User: What is the target, and where does the binder sit?

Model: It is a peroxiredoxin from Bacillota, an enzyme that reduces peroxides. The site is an exposed strand edge with neighbouring loops and a helix.

User: Here is the target sequence: MVSPSVSETVTVRNVFIIDDKQIIRAILVYPLAVGRNISEIYRLAIALQTTDKEKAAAPANWIPGQPLIEPAPKTYEELVKRVENPEGLDCISWYLCYRK

And here is the starting minibinder: QDERLPPFFANMQIEEAPNFIADPGGFIVVEADAGASEREIYRTALEALEVLLEKLKKEGNERRARNAERQAERIRRILAQQ

This is the structural model for those sequences.
Amino acid sequence: MVSPSVSETVTVRNVFIIDDKQIIRAILVYPLAVGRNISEIYRLAIALQTTDKEKAAAPANWIPGQPLIEPAPKTYEELVKRVENPEGLDCISWYLCYRK
Amino acid sequence: QDERLPPFFANMQIEEAPNFIADPGGFIVVEADAGASEREIYRTALEALEVLLEKLKKEGNERRARNAERQAERIRRILAQQ
Repeated sequence: MVSPSVSETVTVRNVFIIDDKQIIRAILVYPLAVGRNISEIYRLAIALQTTDKEKAAAPANWIPGQPLIEPAPKTYEELVKRVENPEGLDCISWYLCYRK
Repeated sequence: QDERLPPFFANMQIEEAPNFIADPGGFIVVEADAGASEREIYRTALEALEVLLEKLKKEGNERRARNAERQAERIRRILAQQ
């Protein structure tokens, strides 16, 4: 098997996550001295699939199965509804609500 | 306060093709030079899909094989437009 050393001398390699619509969704950039974290790459791919499906966001340190974040209100009407009736949500503030 | 990853992540399945691939639900993961053009990235993805397709056919996984073939065809069209 060929074992080229070009990346060890000058070339930095990135990891690209491409979705099922052929759009590049994420790029992970690693310093030359630090190898990929395969578990993180896989977690990120699953997070993208999950947030696409649920129309929601994944909070920091999210692991599959954990609650997602409801999108923040985009209009005044949505804001008022969120504040007055946060049904089914666990809200820390009007812009940060976890789905139960 | 989660000090450990769930066992699922600790035992994550990793399949290697020419440039690393994980196929969770049709997503493709590739490694390419930092300066790689979109064309080079898509060509690398196509190569990985072709390897995955052969593996899926050997395993008899027709659903995933059809999906991989469809994705490969879409990428071929992207490459042909350039």

How do they meet?

Model: The binder's second strand, F27 to D33, pairs with the target's strand from R13 to I18. Binder loops lie against the target's helix, and the binder's helices surround target Q22. All structures and outcomes here are computed predictions of the interface, not measurements. Changes always refer to the binder, and each mutant is compared with the working design, the best so far.

User: Is predicted binding enhanced by V30→I + E31→L?

Model: No, it is predicted to be diminished. Binder V30 pairs with target F16, and E31 forms salt bridges with target R13 and R36, which leucine cannot do. The lost charge may matter, but the mutant has no reliable pose to examine.

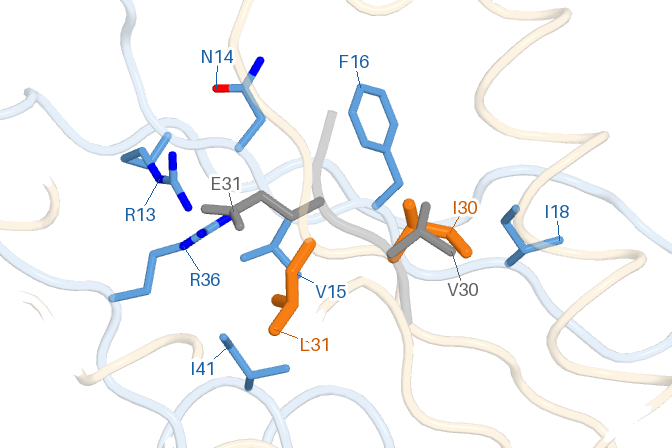
E31→L and V30→I near target R13, F16 and R36, with old side chains gray, new ones orange and target residues blue. These views use one predicted model apiece and draw its polar contacts as dashes; the discussion ignores those that don't recur across predictions.

User: With F27→L + A32→L + Y42→I, would the complex be more or less stable?

Model: Much less stable, by prediction. Binder F27 rests against target D19, L48 and Q49, A32 touches target F16, and binder Y42 hydrogen-bonds to the backbone of target Q22. Losing both aromatic rings could be costly, though the placement is too uncertain to tell.

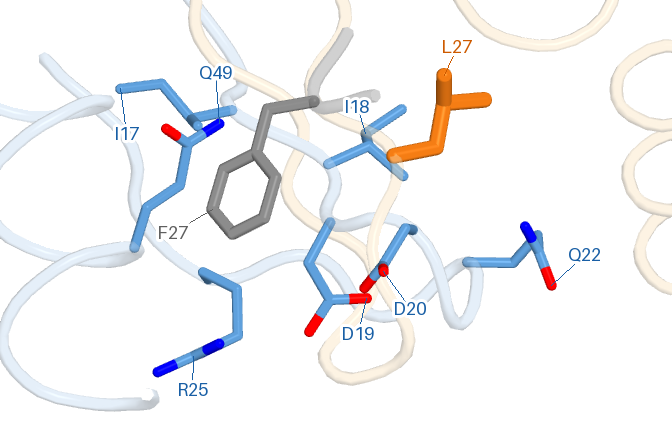
F27→L near target D19 and Q49, with the mutant laid onto the earlier pose.

User: Is the L5→R + F20→D + A32→D mutant predicted to bind more weakly or more strongly?

Model: Far more weakly, most likely. Binder L5 has no lasting contact, but F20 covers target I38 and I41, a greasy patch ill suited to aspartate. Aspartate also favors strands poorly, which might matter at 32. No dependable pose emerges to test either idea.

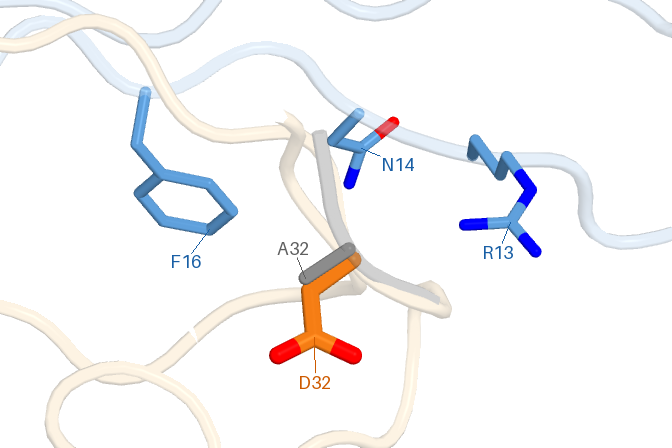
A32→D beside target R13, N14 and F16.

User: What happens to computed binding with P6→E + A32→E + I75→A?

Model: It likely stays put. Binder position 6 remains out of steady contact, E32 keeps the backbone pairing with target N14 and the contact with F16, and A75 still reaches target Q22. Position 32 can apparently hold an acid, perhaps because its pairing uses the main chain.

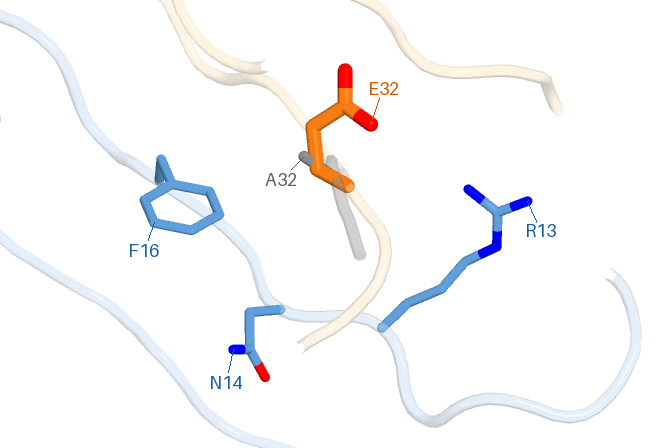
A32→E beside target R13, N14 and F16.

User: Would F9→M + F20→K + R74→W be expected to raise or lower binding?

Model: Lower it, most likely. Binder K20 gives up phenylalanine's contacts with target I38 and I41. W74 stays against target Q22 but loses arginine's hydrogen bond to the target's D20 backbone. Position 9 has little contact either way, so the other losses are likelier causes.

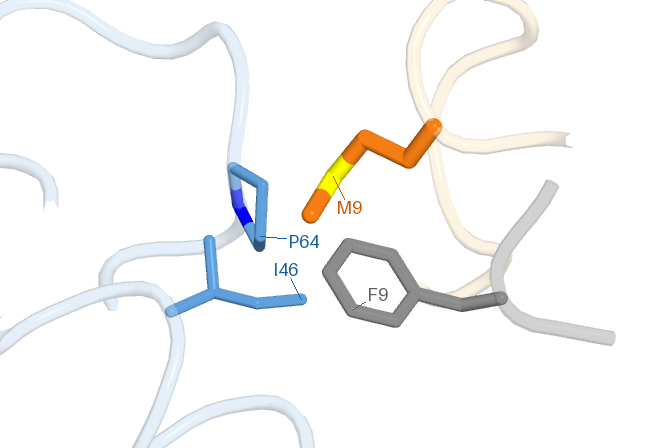
F9→M near target I46 and P64, with the old binder laid onto the new pose.

User: Is P24→A + E38→L + I41→V expected to enhance binding?

Model: No, predicted binding is essentially unaltered. Binder A24 keeps the backbone hydrogen bond to target Q49. The shorter V41 holds target F16 but leaves I24, which L38 now grazes. Binder Y42 gains target I18 while E31 loses its salt bridge to target R13, so gains and losses may cancel.

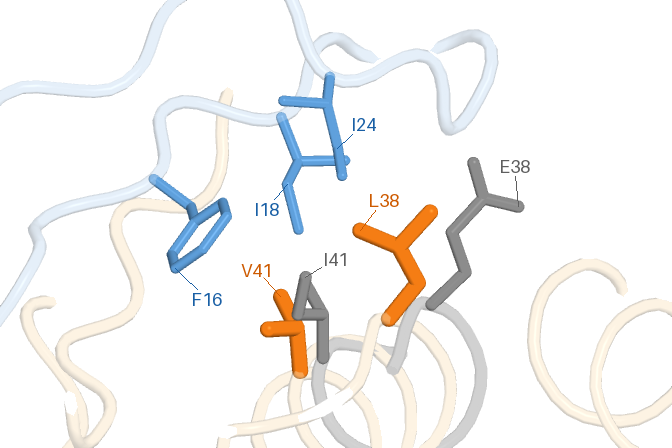
I41→V and E38→L near target F16, I18 and I24.

User: Would P24→A + A32→L + I75→Y make the complex more or less stable?

Model: More stable, in the model, and this becomes the working design. Binder L32 keeps target N14 and F16, Y75 still lies against target Q22, and A24 loses its bond to target Q49. Tyrosine may offer Q22 a broader surface, but the contacts do not clearly explain the gain.

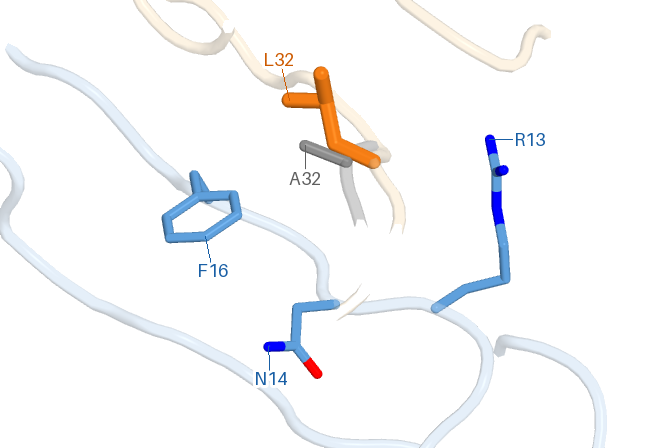
A32→L beside target R13, N14 and F16.

User: Would the F27→L + R74→L mutant be expected to bind more weakly or more strongly?

Model: More weakly, most likely. Binder L27 keeps target D19 and Q49 and picks up I17 and A45, but loses L48. L74 touches target Q22 without bonding to the D20 backbone. The ring may fill its hollow better than leucine, though either change could be responsible.

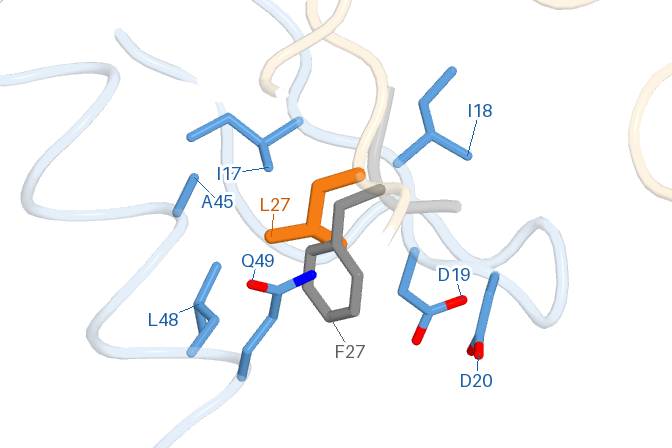
F27→L among target I17, D19, A45, L48 and Q49.

User: What happens to predicted binding with D33→E + Q71→Y + R74→Y?

Model: It likely stays about level. Binder E33 touches target T11, and both it and E31 lose their salt bridges to target R13. The tyrosines trade hydrogen bonds for packing, Y71 against target D20 and Y74 against Q22, while binder F9 gains target Y42. Added packing may offset the polar losses.

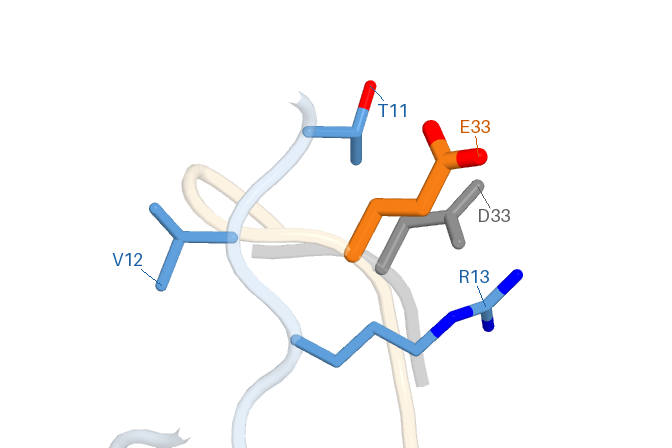
D33→E near target T11, V12 and R13.

User: Would E31→R + I41→V be expected to raise or lower binding?

Model: Lower it sharply, most likely, with no trustworthy pose. Binder E31 sits between target R13 and R36, so arginine would bring like charges together. Valine at binder position 41 was tolerated earlier, making the charge reversal the stronger suspect.

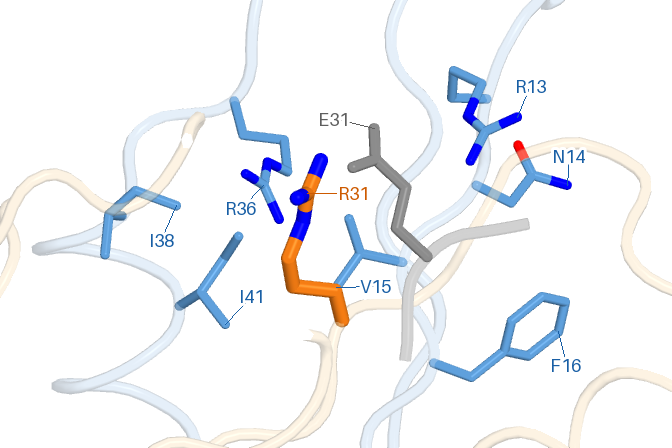
E31→R near target R13 and R36, with the mutant laid onto the earlier pose.

User: Is modelled binding enhanced by A22→L + V30→W + Y75→H?

Model: No, it is predicted to be greatly diminished. Binder A22 only brushes target Y42 and A45, V30 lies against target F16, and Y75 against target Q22. Tryptophan might crowd the paired strands, but the model cannot place this mutant with confidence.

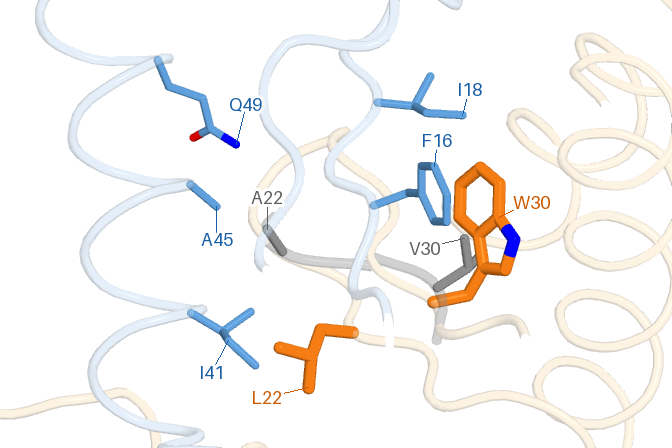
V30→W and A22→L near target F16, I18 and A45.

User: With A10→G + L32→A, would the complex be more or less stable?

Model: More stable, by prediction, so both changes enter the working design. Binder position 10 has no steady contact before or after. The restored A32 keeps target N14 and F16, and binder Y42 gains target I18. Leucine seems unnecessary at 32, although the gain cannot be assigned to either change alone.

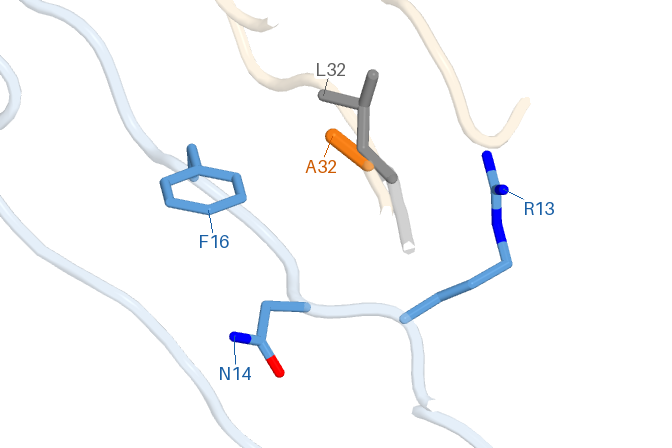
L32→A beside target R13, N14 and F16.

User: Is the F9→Y + E31→Q + I41→W mutant predicted to bind more weakly or more strongly?

Model: Much more weakly, most likely. Binder F9 touches target P64 in the working design. Glutamine removes the charge E31 offers target R13 and R36, and tryptophan may be too large where binder I41 meets target F16 and I24. Without a credible pose, these remain guesses.

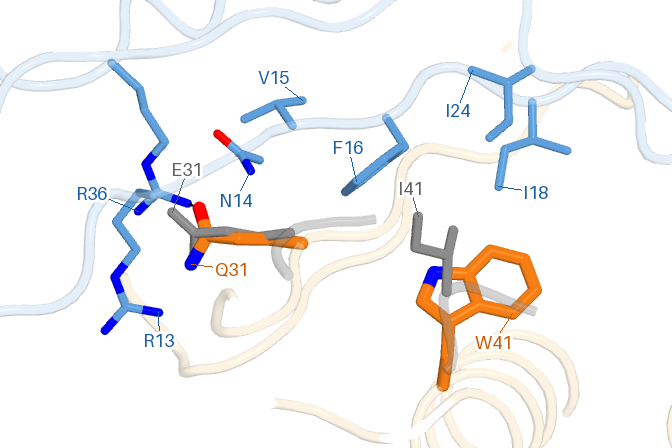
E31→Q and I41→W near target R13, F16, I24 and R36.

User: What happens to modelled binding with E31→S + Y75→K?

Model: It likely drops steeply. Binder S31 hydrogen-bonds to target R13 through the backbone and to R36, but the salt bridges are gone. K75 touches and hydrogen-bonds to target Q22. The pose shifts, and binder V30 loses its packing against target F16. Neutral hydrogen bonds appear a poor substitute for the acid, though losing tyrosine may contribute.

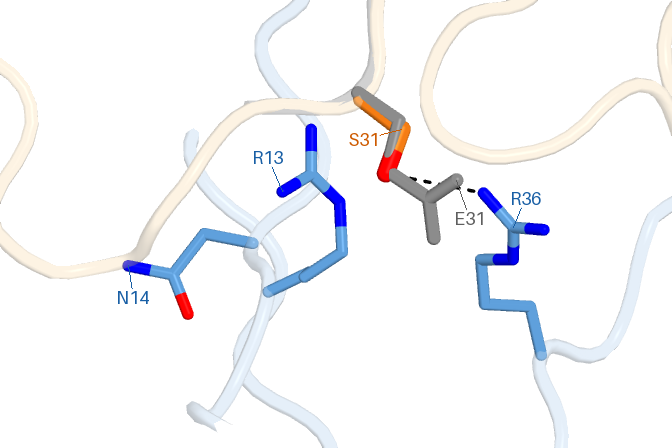
E31→S near target R13, N14 and R36.

User: Is F20→L + I41→V + Q71→S predicted to raise or lower binding?

Model: Raise it, most likely, and the working design takes all three. Binder position 20 now lacks steady contact with either side chain, V41 keeps target F16 and I24, and S71 drops a hydrogen bond to target Q22. Elsewhere, binder N19 bonds to target R13, and binder I21 meets target V15 and I41. These gains may outweigh lost packing at binder V29 and V30 and the lost bond from binder R74 to target D20.

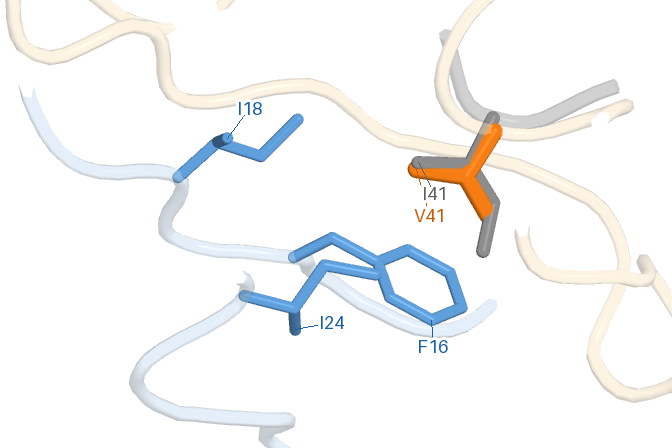
I41→V near target F16, I18 and I24.

User: Is computed binding enhanced by G25→D + E31→K + D33→Q?

Model: No, predicted binding is greatly diminished. Binder K31 places a positive charge near target R36, and Q33 touches target T11 instead of pairing with R13. D25 only skims target D20, another acid. Losing both salt-bridging acids while adding repulsion plausibly explains the fall.

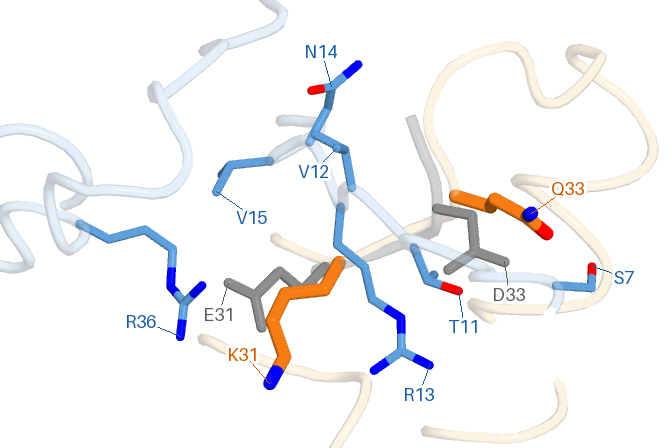
E31→K and D33→Q near target T11, R13 and R36.

User: Would F27→I + E31→Q make the complex more or less stable?

Model: Far less stable, according to the prediction. Binder F27 spans target I17, D19, D20, L48 and Q49, whereas isoleucine reaches only Q49, and binder A24 loses its bond there. Q31 still touches target R13 and R36 and hydrogen-bonds to R36, but forms no salt bridge. Both changes probably cost something.

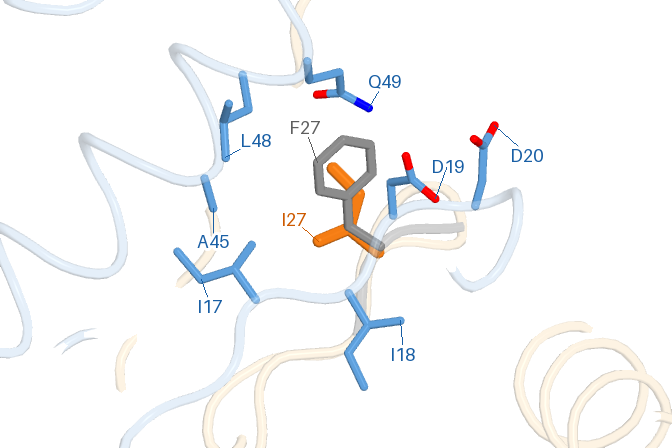
F27→I near target I17, D19, L48 and Q49.

User: Which design is best overall?

Model: The one carrying A10→G + F20→L + P24→A + I41→V + Q71→S + I75→Y. It has a confidently modelled interface and is predicted to bind far better than the start. Its sequence is: QDERLPPFFGNMQIEEAPNLIADAGGFIVVEADAGASEREVYRTALEALEVLLEKLKKEGNERRARNAERSAERYRRILAQQ

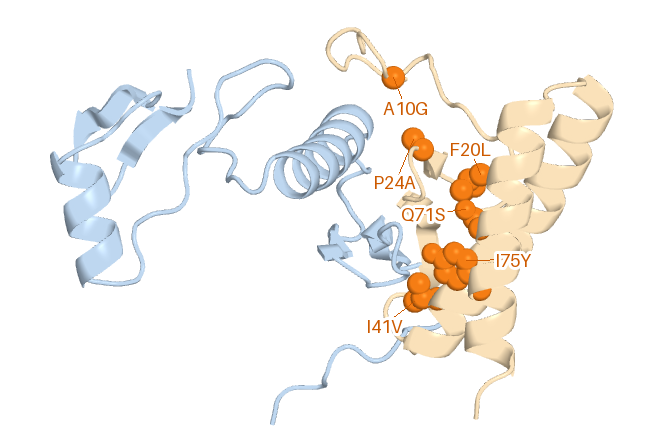
The final complex, with the target pale blue, the binder pale orange and side chains that differ from the start as orange spheres.

User: What does this target want from a binder?

Model: The predictions favor an intact strand pairing, with the backbones of binder I28, V30, A32 and A34 bonded to target I18, F16, N14 and V12. They favor glutamate at binder position 31, facing target R13 and R36, and phenylalanine at 27, reaching from target I17 to L48 and Q49. Every mutant replacing either fares worse, though always alongside other changes.

Around that core, they favor compact hydrophobic side chains at binder positions 30 and 41, alanine at 32, and isoleucine at 21 against target V15 and I41. Tyrosines at binder positions 42 and 75 suit target I18 and Q22. The salt bridge from binder D33 and the hydrogen bonds from positions 71 and 74 appear more negotiable.

The predictions argue against neutral or positive residues at binder position 31, aliphatic replacements at 27 and, more tentatively, tryptophan at 30 or 41.